A tryptophan on a loop of the target, an alpha-galactosidase from a flowering plant, is the landmark of this site: the starting nanobody meets it with both backbone and side-chain contacts. Every structure here is modelled, and every effect on binding is a computational judgement of the modelled interface rather than a measurement.

The target sequence is: MTKETVEILTNKEVIAVNQDPLGVQAKKVRMEGDLEIWAGPLSGYRTAVVLLNRAKMGEPTTIIANWDDLAIPPNMLMEARDLWKHETLKEPIQDKLNVNVGPHSCRMFILTPILPVA

The starting nanobody is: QVQLVESGGGVVQPGRSLRLSCAASGSTLSILEVGWYRQAPGKQRELVASIMIFVNATNYADSVKGRFTISRDNSKNTMYLQMNSLKPEDTAVYYCYALSLSPGDPYDFALSDYWGQGTQVTVSS

Here is the predicted structure of the unmutated complex.
């Protein structure tokens, strides 16, 4: 059993999304050919996002999820957590999540609002 | 690896109901999406209904909205398709489908497709 297979089966961040108490159903927010964006709200005003490339072969393709697609208010600064890498992007993102996704692959993110400090 | 076993197909009269079941076994914790596809003779396989498990979202083909309901029971690793108000146009082989996460490069979750053997649904008088 490879290290990566064990990592997938025990990925606590993915499991926590499945177990989130908010309970609001998400939806496929956009589809363009083999490219899909799925998103839904989580507790704490966070948003779960799946960027999915269903193509069987070919080059990685950029998928752009605009805040409008994700039902995130315009100009909202978001922290982006990459669930495969277990990493938070160093800079906040605004207006869009722009990700390159290989064929027959997906990326998963948790977007968390960055609230102003008084 | 994921294995999918379908049941519940058969022959029914128009306007009646059927419930299809799909039991999943193997590496089921890695399943990202489950669903049902169908293929009528001479036609391409088409999506009927799916659940994107990660965000708990459902999707339905326009032709079945309001008549079919997909659901799952996590405790049994089983999903269901409740098919109400069946029409002759619903006649097809119905396939259970799962999209699973698999080891990939360090940037993406790689995906693997799994299919059941298919179960025949025939709607005729």
């Amino acid at each position: 059993m490879t290290k990566e297979t064990v990592e997938i089966l025990t990925n606590k961040e993915v499991i926590a999304v499945n177990q989130d108490p908010l309970g609001v159903q998400a939806k496929k927010v956009r589809m363009e050919g083999d490219l899909e964006i799925w998103a839904g709200p989580l507790s704490g005003y966070r948003t779960a996002v799946v960027l999915l490339n269903r193509a069987k072969m070919g080059e990685p393709t950029t998928i752009i999820a605009n805040w409008d697609d994700l039902a995130i208010p315009p100009n909202m600064l978001m922290e982006a957590r990459d669930l495969w890498k277990h990493e938070t992007l160093k800079e906040p993102i605004q207006d869009k999540l722009n990700v390159n996704v290989g064929p027959h692959s997906c990326r998963m993110f948790i977007l968390t609002p960055i609230l102003p400090v008084a | 690896q994921v294995q999918l076993v379908e049941s519940g197909g058969g022959v029914v009269q128009p306007g009646r109901s059927l419930r299809l079941s799909c039991a999943a076994s193997g590496s089921t914790l890695s399943i990202l999406e489950v669903g049902w596809y169908r293929q009528a003779p001479g036609k391409q396989r088409e999506l009927v209904a799916s659940i994107m498990i990660f965000v708990n979202a459902t999707n339905y083909a326009d032709s079945v909205k309001g008549r079919f309901t997909i659901s799952r029971d996590n405790s049994k690793n089983t999903m269901y398709l409740q098919m109400n108000s069946l029409k002759p146009e619903d006649t097809a082989v119905y396939y259970c489908y799962a999209l699973s996460l698999s080891p990939g490069d360090p940037y993406d979750f790689a995906l693997s497709d799994y299919w059941g053997q298919g179960t025949q649904v025939t709607v005729s008088s």

Positions run sequentially along each chain, without antibody numbering. The tryptophan is target W84. Beside it, the binder's CDR3 pairs its backbone with the target strand running from H104 to M108. In CDR2, binder F54 rests in a hydrophobic patch that includes target V14, V17, V50 and L83, while binder E33 and D113 form salt bridges with target R54 and K56. Each variant is built on the best design so far, the incumbent, and compared with it.

Consider L to M at position 101. Relative to the incumbent, predicted affinity is neither raised nor lowered. The leucine lies against target I8, whereas the methionine reaches target M108. Trading one hydrophobic contact for another appears to gain nothing, and the starting design stays.

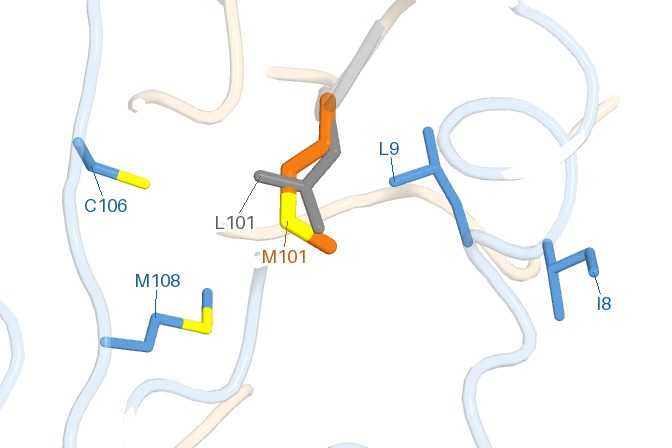
L to M at position 101 near target I8 and M108, with the old side chain gray, the new one orange and target residues blue. Dashes in these pictures mark polar contacts in a single prediction; only those that persist from model to model count as bonds in the text.

For the variant with S to T at position 30, D to Y at 108 and F to L at 109, predicted affinity holds steady. The threonine settles against target L9. The tyrosine gives up the aspartate's salt bridge to target R107 and hydrogen bond to G102, but lies along the same surface. The leucine keeps the backbone pairing with target C106 while losing I8 and L83. Gains and losses may cancel, and none of these replacements is kept.

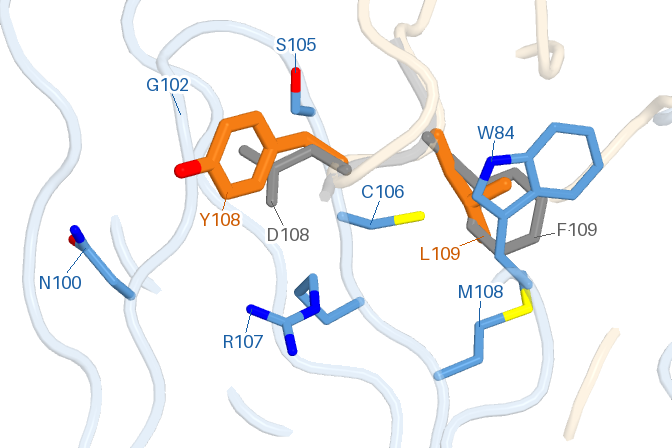
F to L at position 109 and D to Y at 108, with target W84, G102, C106 and R107.

The binder is altered by Y to F at position 107. Its modelled grip on the target stays as it was. Either ring rests on target K85, and the hydrogen bond to target R107 comes from the binder's backbone, so the hydroxyl seems dispensable in this pose. The incumbent keeps its tyrosine.

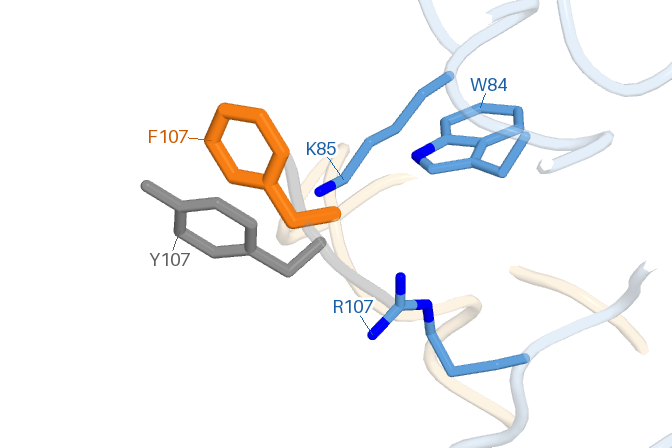
Y to F at position 107, with target W84, K85 and R107.

For binding to the target, P to Y at position 106 is predicted to be beneficial. The backbone hydrogen bond to target W84 survives and the new ring lies against target K85, although binder Y107 loses its bond to target R107. The added packing may help, as may freeing the loop from proline's constraint. This variant becomes the incumbent.

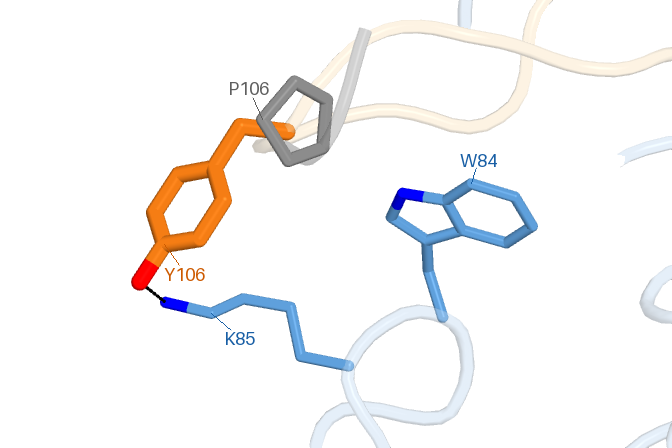
P to Y at position 106, with target W84 and K85.

Together, F to Y at position 54, D to E at 108 and L to A at 111 render the binder far less potent at binding, by prediction. The tyrosine brings a hydroxyl into the hydrophobic patch, and the glutamate adds a hydrogen bond to target S105. The alanine preserves the backbone bonds to target H104 but loses the leucine's packing on target L52, H104, S105 and C106. Lost packing and a poorly accommodated hydroxyl are both plausible causes, and the variant is dropped.

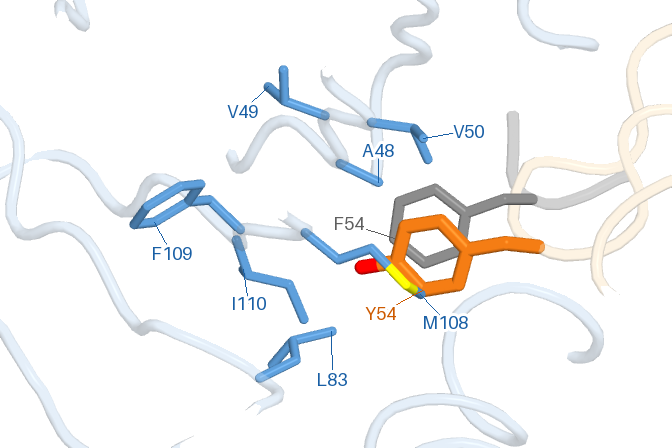
F to Y at position 54, with target A48, V50, L83 and M108.

Consider D to G at position 108. Computed affinity is about level with the incumbent's. Glycine surrenders the hydrogen bond to target G102 and the packing on S105 and R107. Meanwhile binder Y107 finds target P60 and N100, and binder T58 bonds to target Q25. These new contacts may compensate, but the incumbent stands.

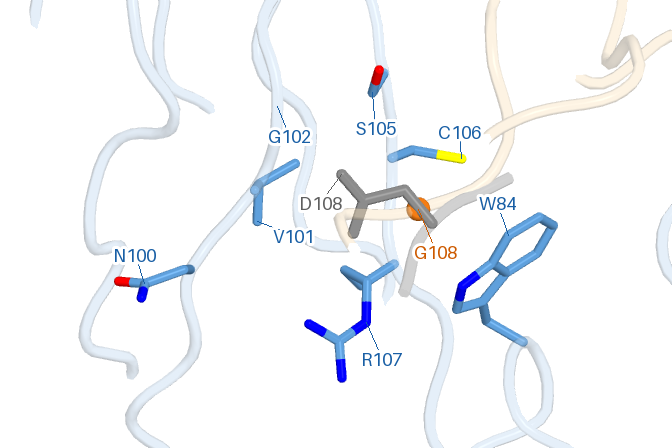
D to G at position 108, with target N100, G102, S105 and R107.

For the variant with V to L at position 55, A to K at 57 and L to E at 111, predicted affinity declines steeply. The model cannot place this binder reliably, so there are no new contacts to read. The original residues all make nonpolar contacts, 55 and 57 around target A26 and W38, and 111 around target L52. Introducing charges there could be costly, though no single replacement can be blamed. All are discarded.

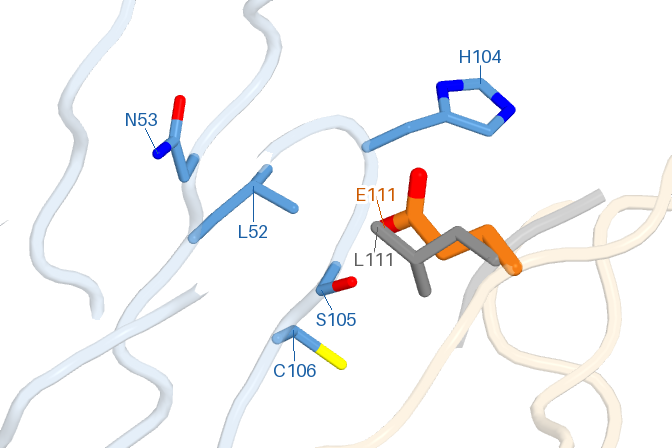
L to E at position 111, with target L52, H104, S105 and C106.

The binder is altered by V to I at position 55, L to I at 101 and D to G at 108. Its predicted grip is thereby tightened. I55 keeps target A26, W38 and A39 and exchanges G40 for V50, while binder M52 gains target V50 and binder N59 gains W38. I101 and G108 only graze the target. Since the glycine alone was neutral, better CDR2 packing is a reasonable guess, but the replacements may depend on each other. All three enter the incumbent.

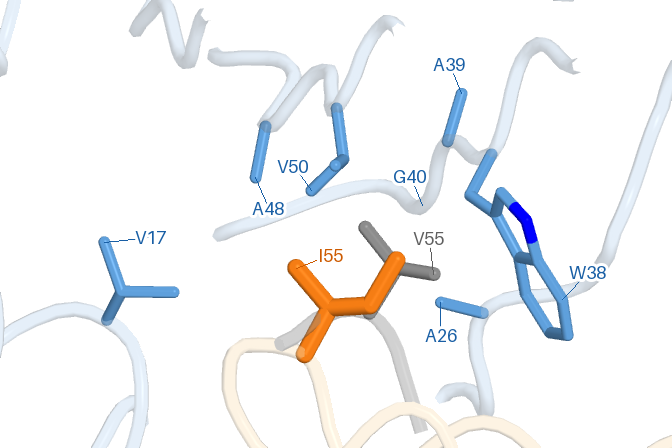
V to I at position 55, with target A26, W38, A39 and V50.

For binding, the combination of T to I at position 28, L to S at 29 and D to G at 105 is computed to be beneficial. Neither new CDR1 residue holds a steady contact. The backbone hydrogen bond to target W84 passes from binder position 105 to G108, while binder I55 leaves target V50 and binder Y106 leaves K85. A resettled CDR3 could be responsible, but the contacts do not clearly explain the gain. This variant takes over as incumbent.

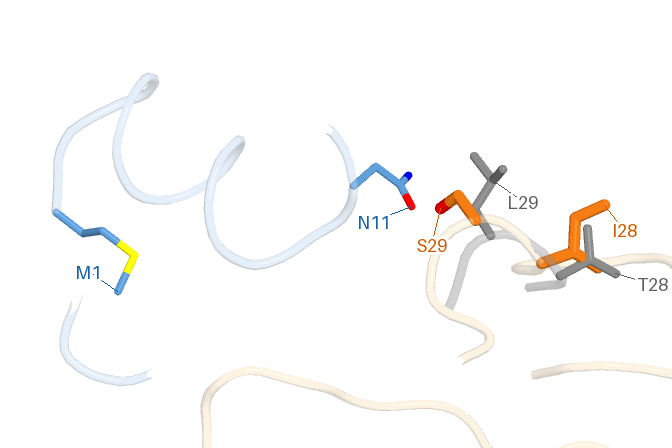
L to S at position 29 and T to I at 28, with target M1 and N11.

Changing G to W at position 108 renders the binder much less potent in the prediction. The indole spreads across target P60, N100 to G102, S105 and R107. However, the glycine's bond to target W84 disappears, and binder Y107 loses P60, N100 and V101. Tyrosine was tolerated at 108 in an earlier background, so the likely problem is that bulk now displaces a well-seated neighbour. Glycine stays.

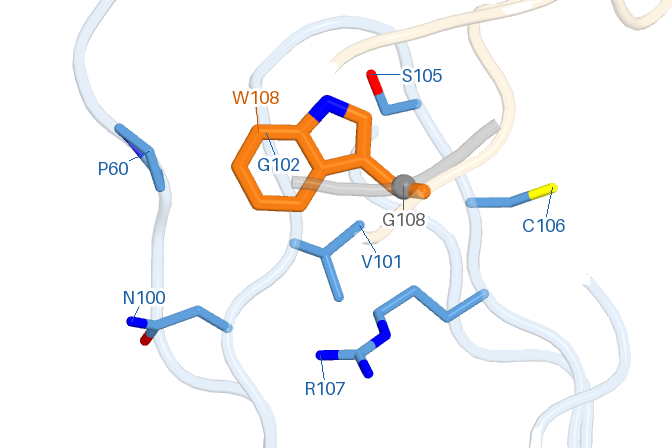
G to W at position 108, with target P60, N100, V101 and R107.

Consider E to D at position 33, F to Q at 54 and L to T at 99. Expected affinity is lowered. The aspartate keeps the salt bridge to target R54 and no longer sits close to the like charge of target E36, and position 99 remains marginal. The glutamine retains only target M108 from the hydrophobic patch. Leaving that patch uncovered is the likeliest cost, and the incumbent is retained.

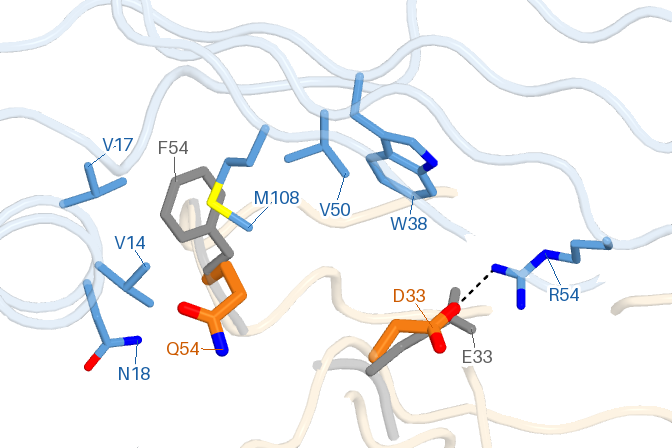
F to Q at position 54 and E to D at 33, with target V14, V17, V50, R54 and M108.

For the variant with G to Q at position 108, F to I at 109 and L to F at 111, modelled affinity falls sharply. The glutamine bonds to target G102 in place of the glycine's bond to W84. The isoleucine trades target L83 for I8, and the phenylalanine loses target C106. Backbone pairing persists at 109 and 111, which suggests that it cannot make up for poorly fitting side chains. Nothing is carried forward.

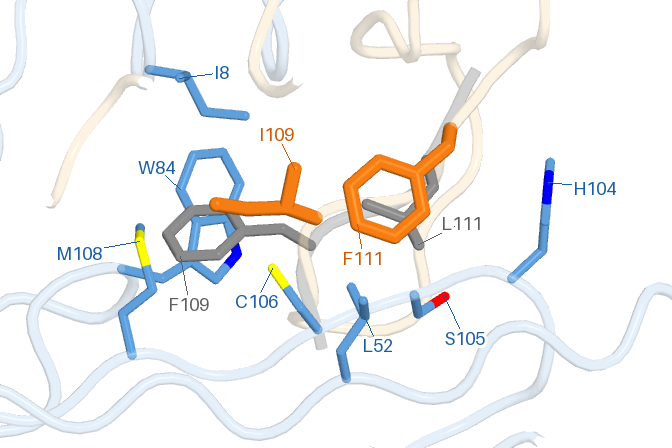
F to I at position 109 and L to F at 111, with target L52, W84, H104 and C106.

The binder is altered by F to L at position 54, Y to H at 97 and L to S at 99. Its grip is predicted to loosen. The leucine gains a backbone bond with target N18 but no longer reaches V50 or L83. Positions 97 and 99 lose only glancing contacts, and binder L111 slips off target C106. Hydrophobicity without the ring's reach may be insufficient at 54, and the variant is set aside.

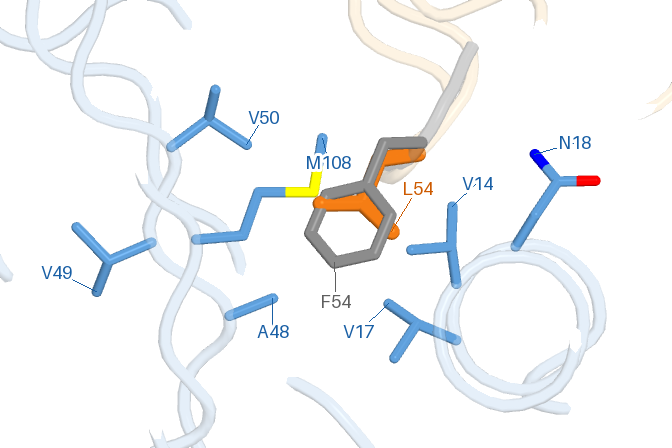
F to L at position 54, with target V14, V17, N18, V50 and M108.

For binding, L to Y at position 111 is predicted to be detrimental. The tyrosine keeps the backbone bonds to target H104 and the packing on L52, H104 and S105 but, like phenylalanine, misses C106. Because this replacement comes alone, it is good evidence that branched leucine suits the spot better than a flat ring. Leucine remains.

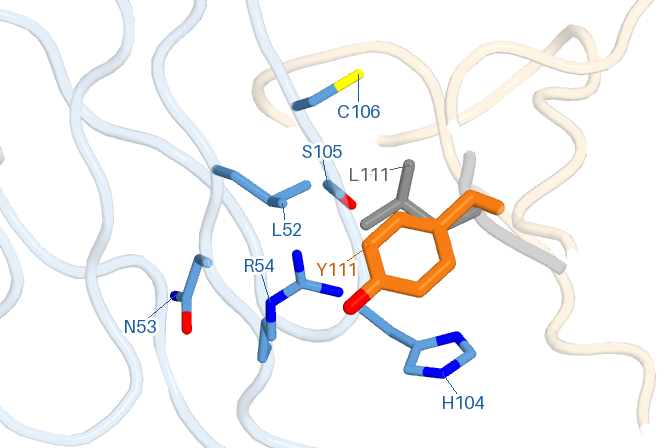
L to Y at position 111, with target L52, H104, S105 and C106.

Changing Y to T at position 106 leaves predicted binding potency about the same. The tyrosine, by now resting on target P60, gives way to a threonine that just brushes W84. The ring therefore seems inessential in this background, and its earlier benefit may have come from removing proline. The incumbent is unchanged.

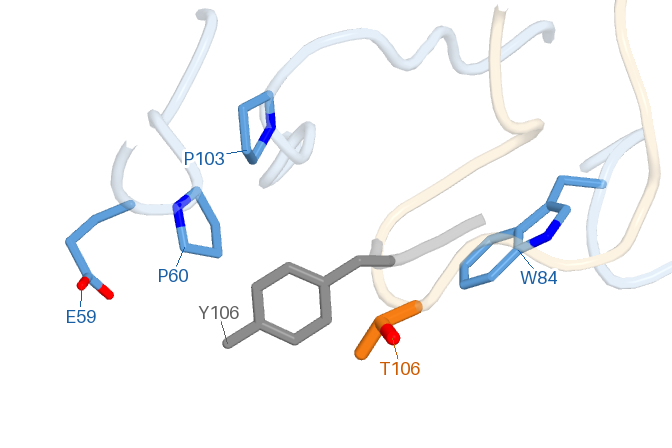
Y to T at position 106, with target P60 and W84.

Consider L to F at position 32, I to W at 55 and Y to F at 106. Predicted affinity drops. F32 still meets target M108, and F106 loses target P60. The tryptophan extends to target V17, A48 and V50, while binder F54 loses target L83 and binder A57 loses A26. The large ring may crowd its CDR2 neighbours, and the variant is not adopted.

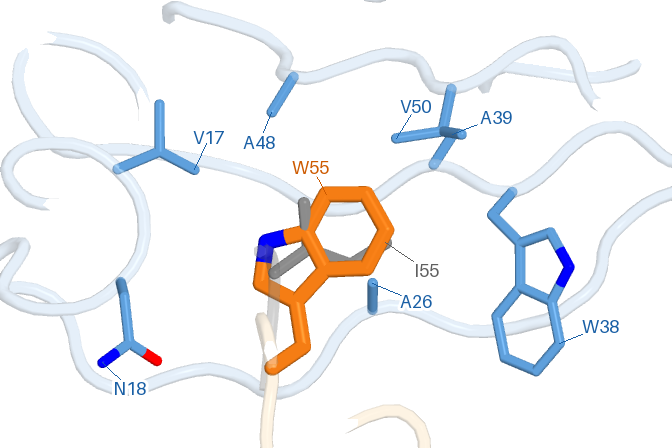
I to W at position 55, with target V17, A26, W38, A48 and V50.

For the variant with S to P at position 50, N to D at 59 and G to Q at 108, computed affinity declines. The proline contacts target W38, and the aspartate gains a salt bridge with target K28. The glutamine again loses the bond to target W84, and binder Y107 leaves P60 and N100. This echoes tryptophan at 108, although proline could also strain the binder's fold. The incumbent stays.

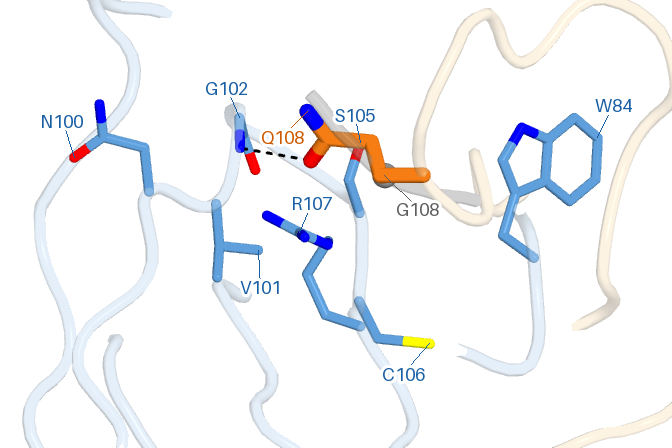
G to Q at position 108, with target W84, N100, G102 and R107.

The binder is altered by G to I at position 108, L to W at 111 and D to H at 113. Its predicted grip is greatly loosened, and no trustworthy bound structure emerges. The replacements add bulk at 108 and 111 and remove the acid that pairs with target K56. Any of these could contribute, and none is kept.

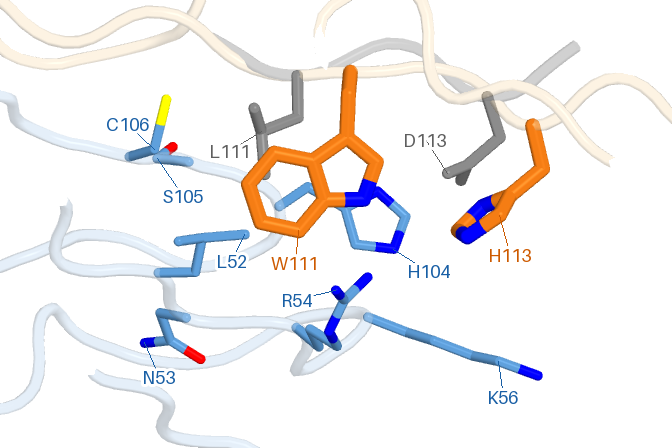
L to W at position 111 and D to H at 113, with target L52, K56, H104 and C106.

The best design overall carries T to I at position 28, L to S at 29, V to I at 55, L to I at 101, D to G at 105, P to Y at 106 and D to G at 108. It is predicted to bind far better than the start, with a confidently modelled interface.

Its sequence is: QVQLVESGGGVVQPGRSLRLSCAASGSISSILEVGWYRQAPGKQRELVASIMIFINATNYADSVKGRFTISRDNSKNTMYLQMNSLKPEDTAVYYCYALSISPGGYYGFALSDYWGQGTQVTVSS

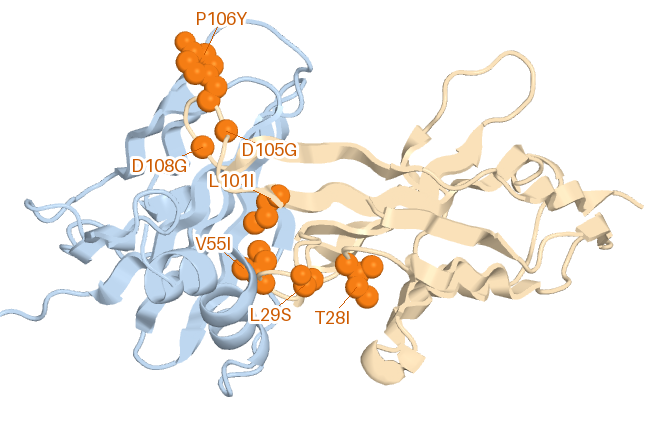
The final complex, with the target pale blue, the binder pale orange and side chains that differ from the start as orange spheres.

The predictions favor a binder anchored by both CDR2 and CDR3. In CDR2, they favor phenylalanine at 54 to cover target V14, V17, V50, L83 and M108, with a medium aliphatic residue at 55 and alanine at 57 against target A26 and W38. In CDR3, binder F109 and L111 pair their backbones with target C106 and H104. Leucine is preferred at 111, whereas 109 may accept leucine as well as phenylalanine. Once binder Y107 lies on target P60, N100 and V101, glycine is favored at 108, where it bonds to W84. Acids at binder 33 and 113 complement target R54 and K56, though neither is tested alone, and position 106 is fairly permissive.

The predictions argue against an aromatic at 111 and bulk at 108 in the final loop. Less directly, since these come in combinations, they disfavor polar or smaller residues at 54, tryptophan at 55, alanine at 111 and charges on the nonpolar contacts. On this target, a new contact seems worth having only if the neighbouring residues stay seated.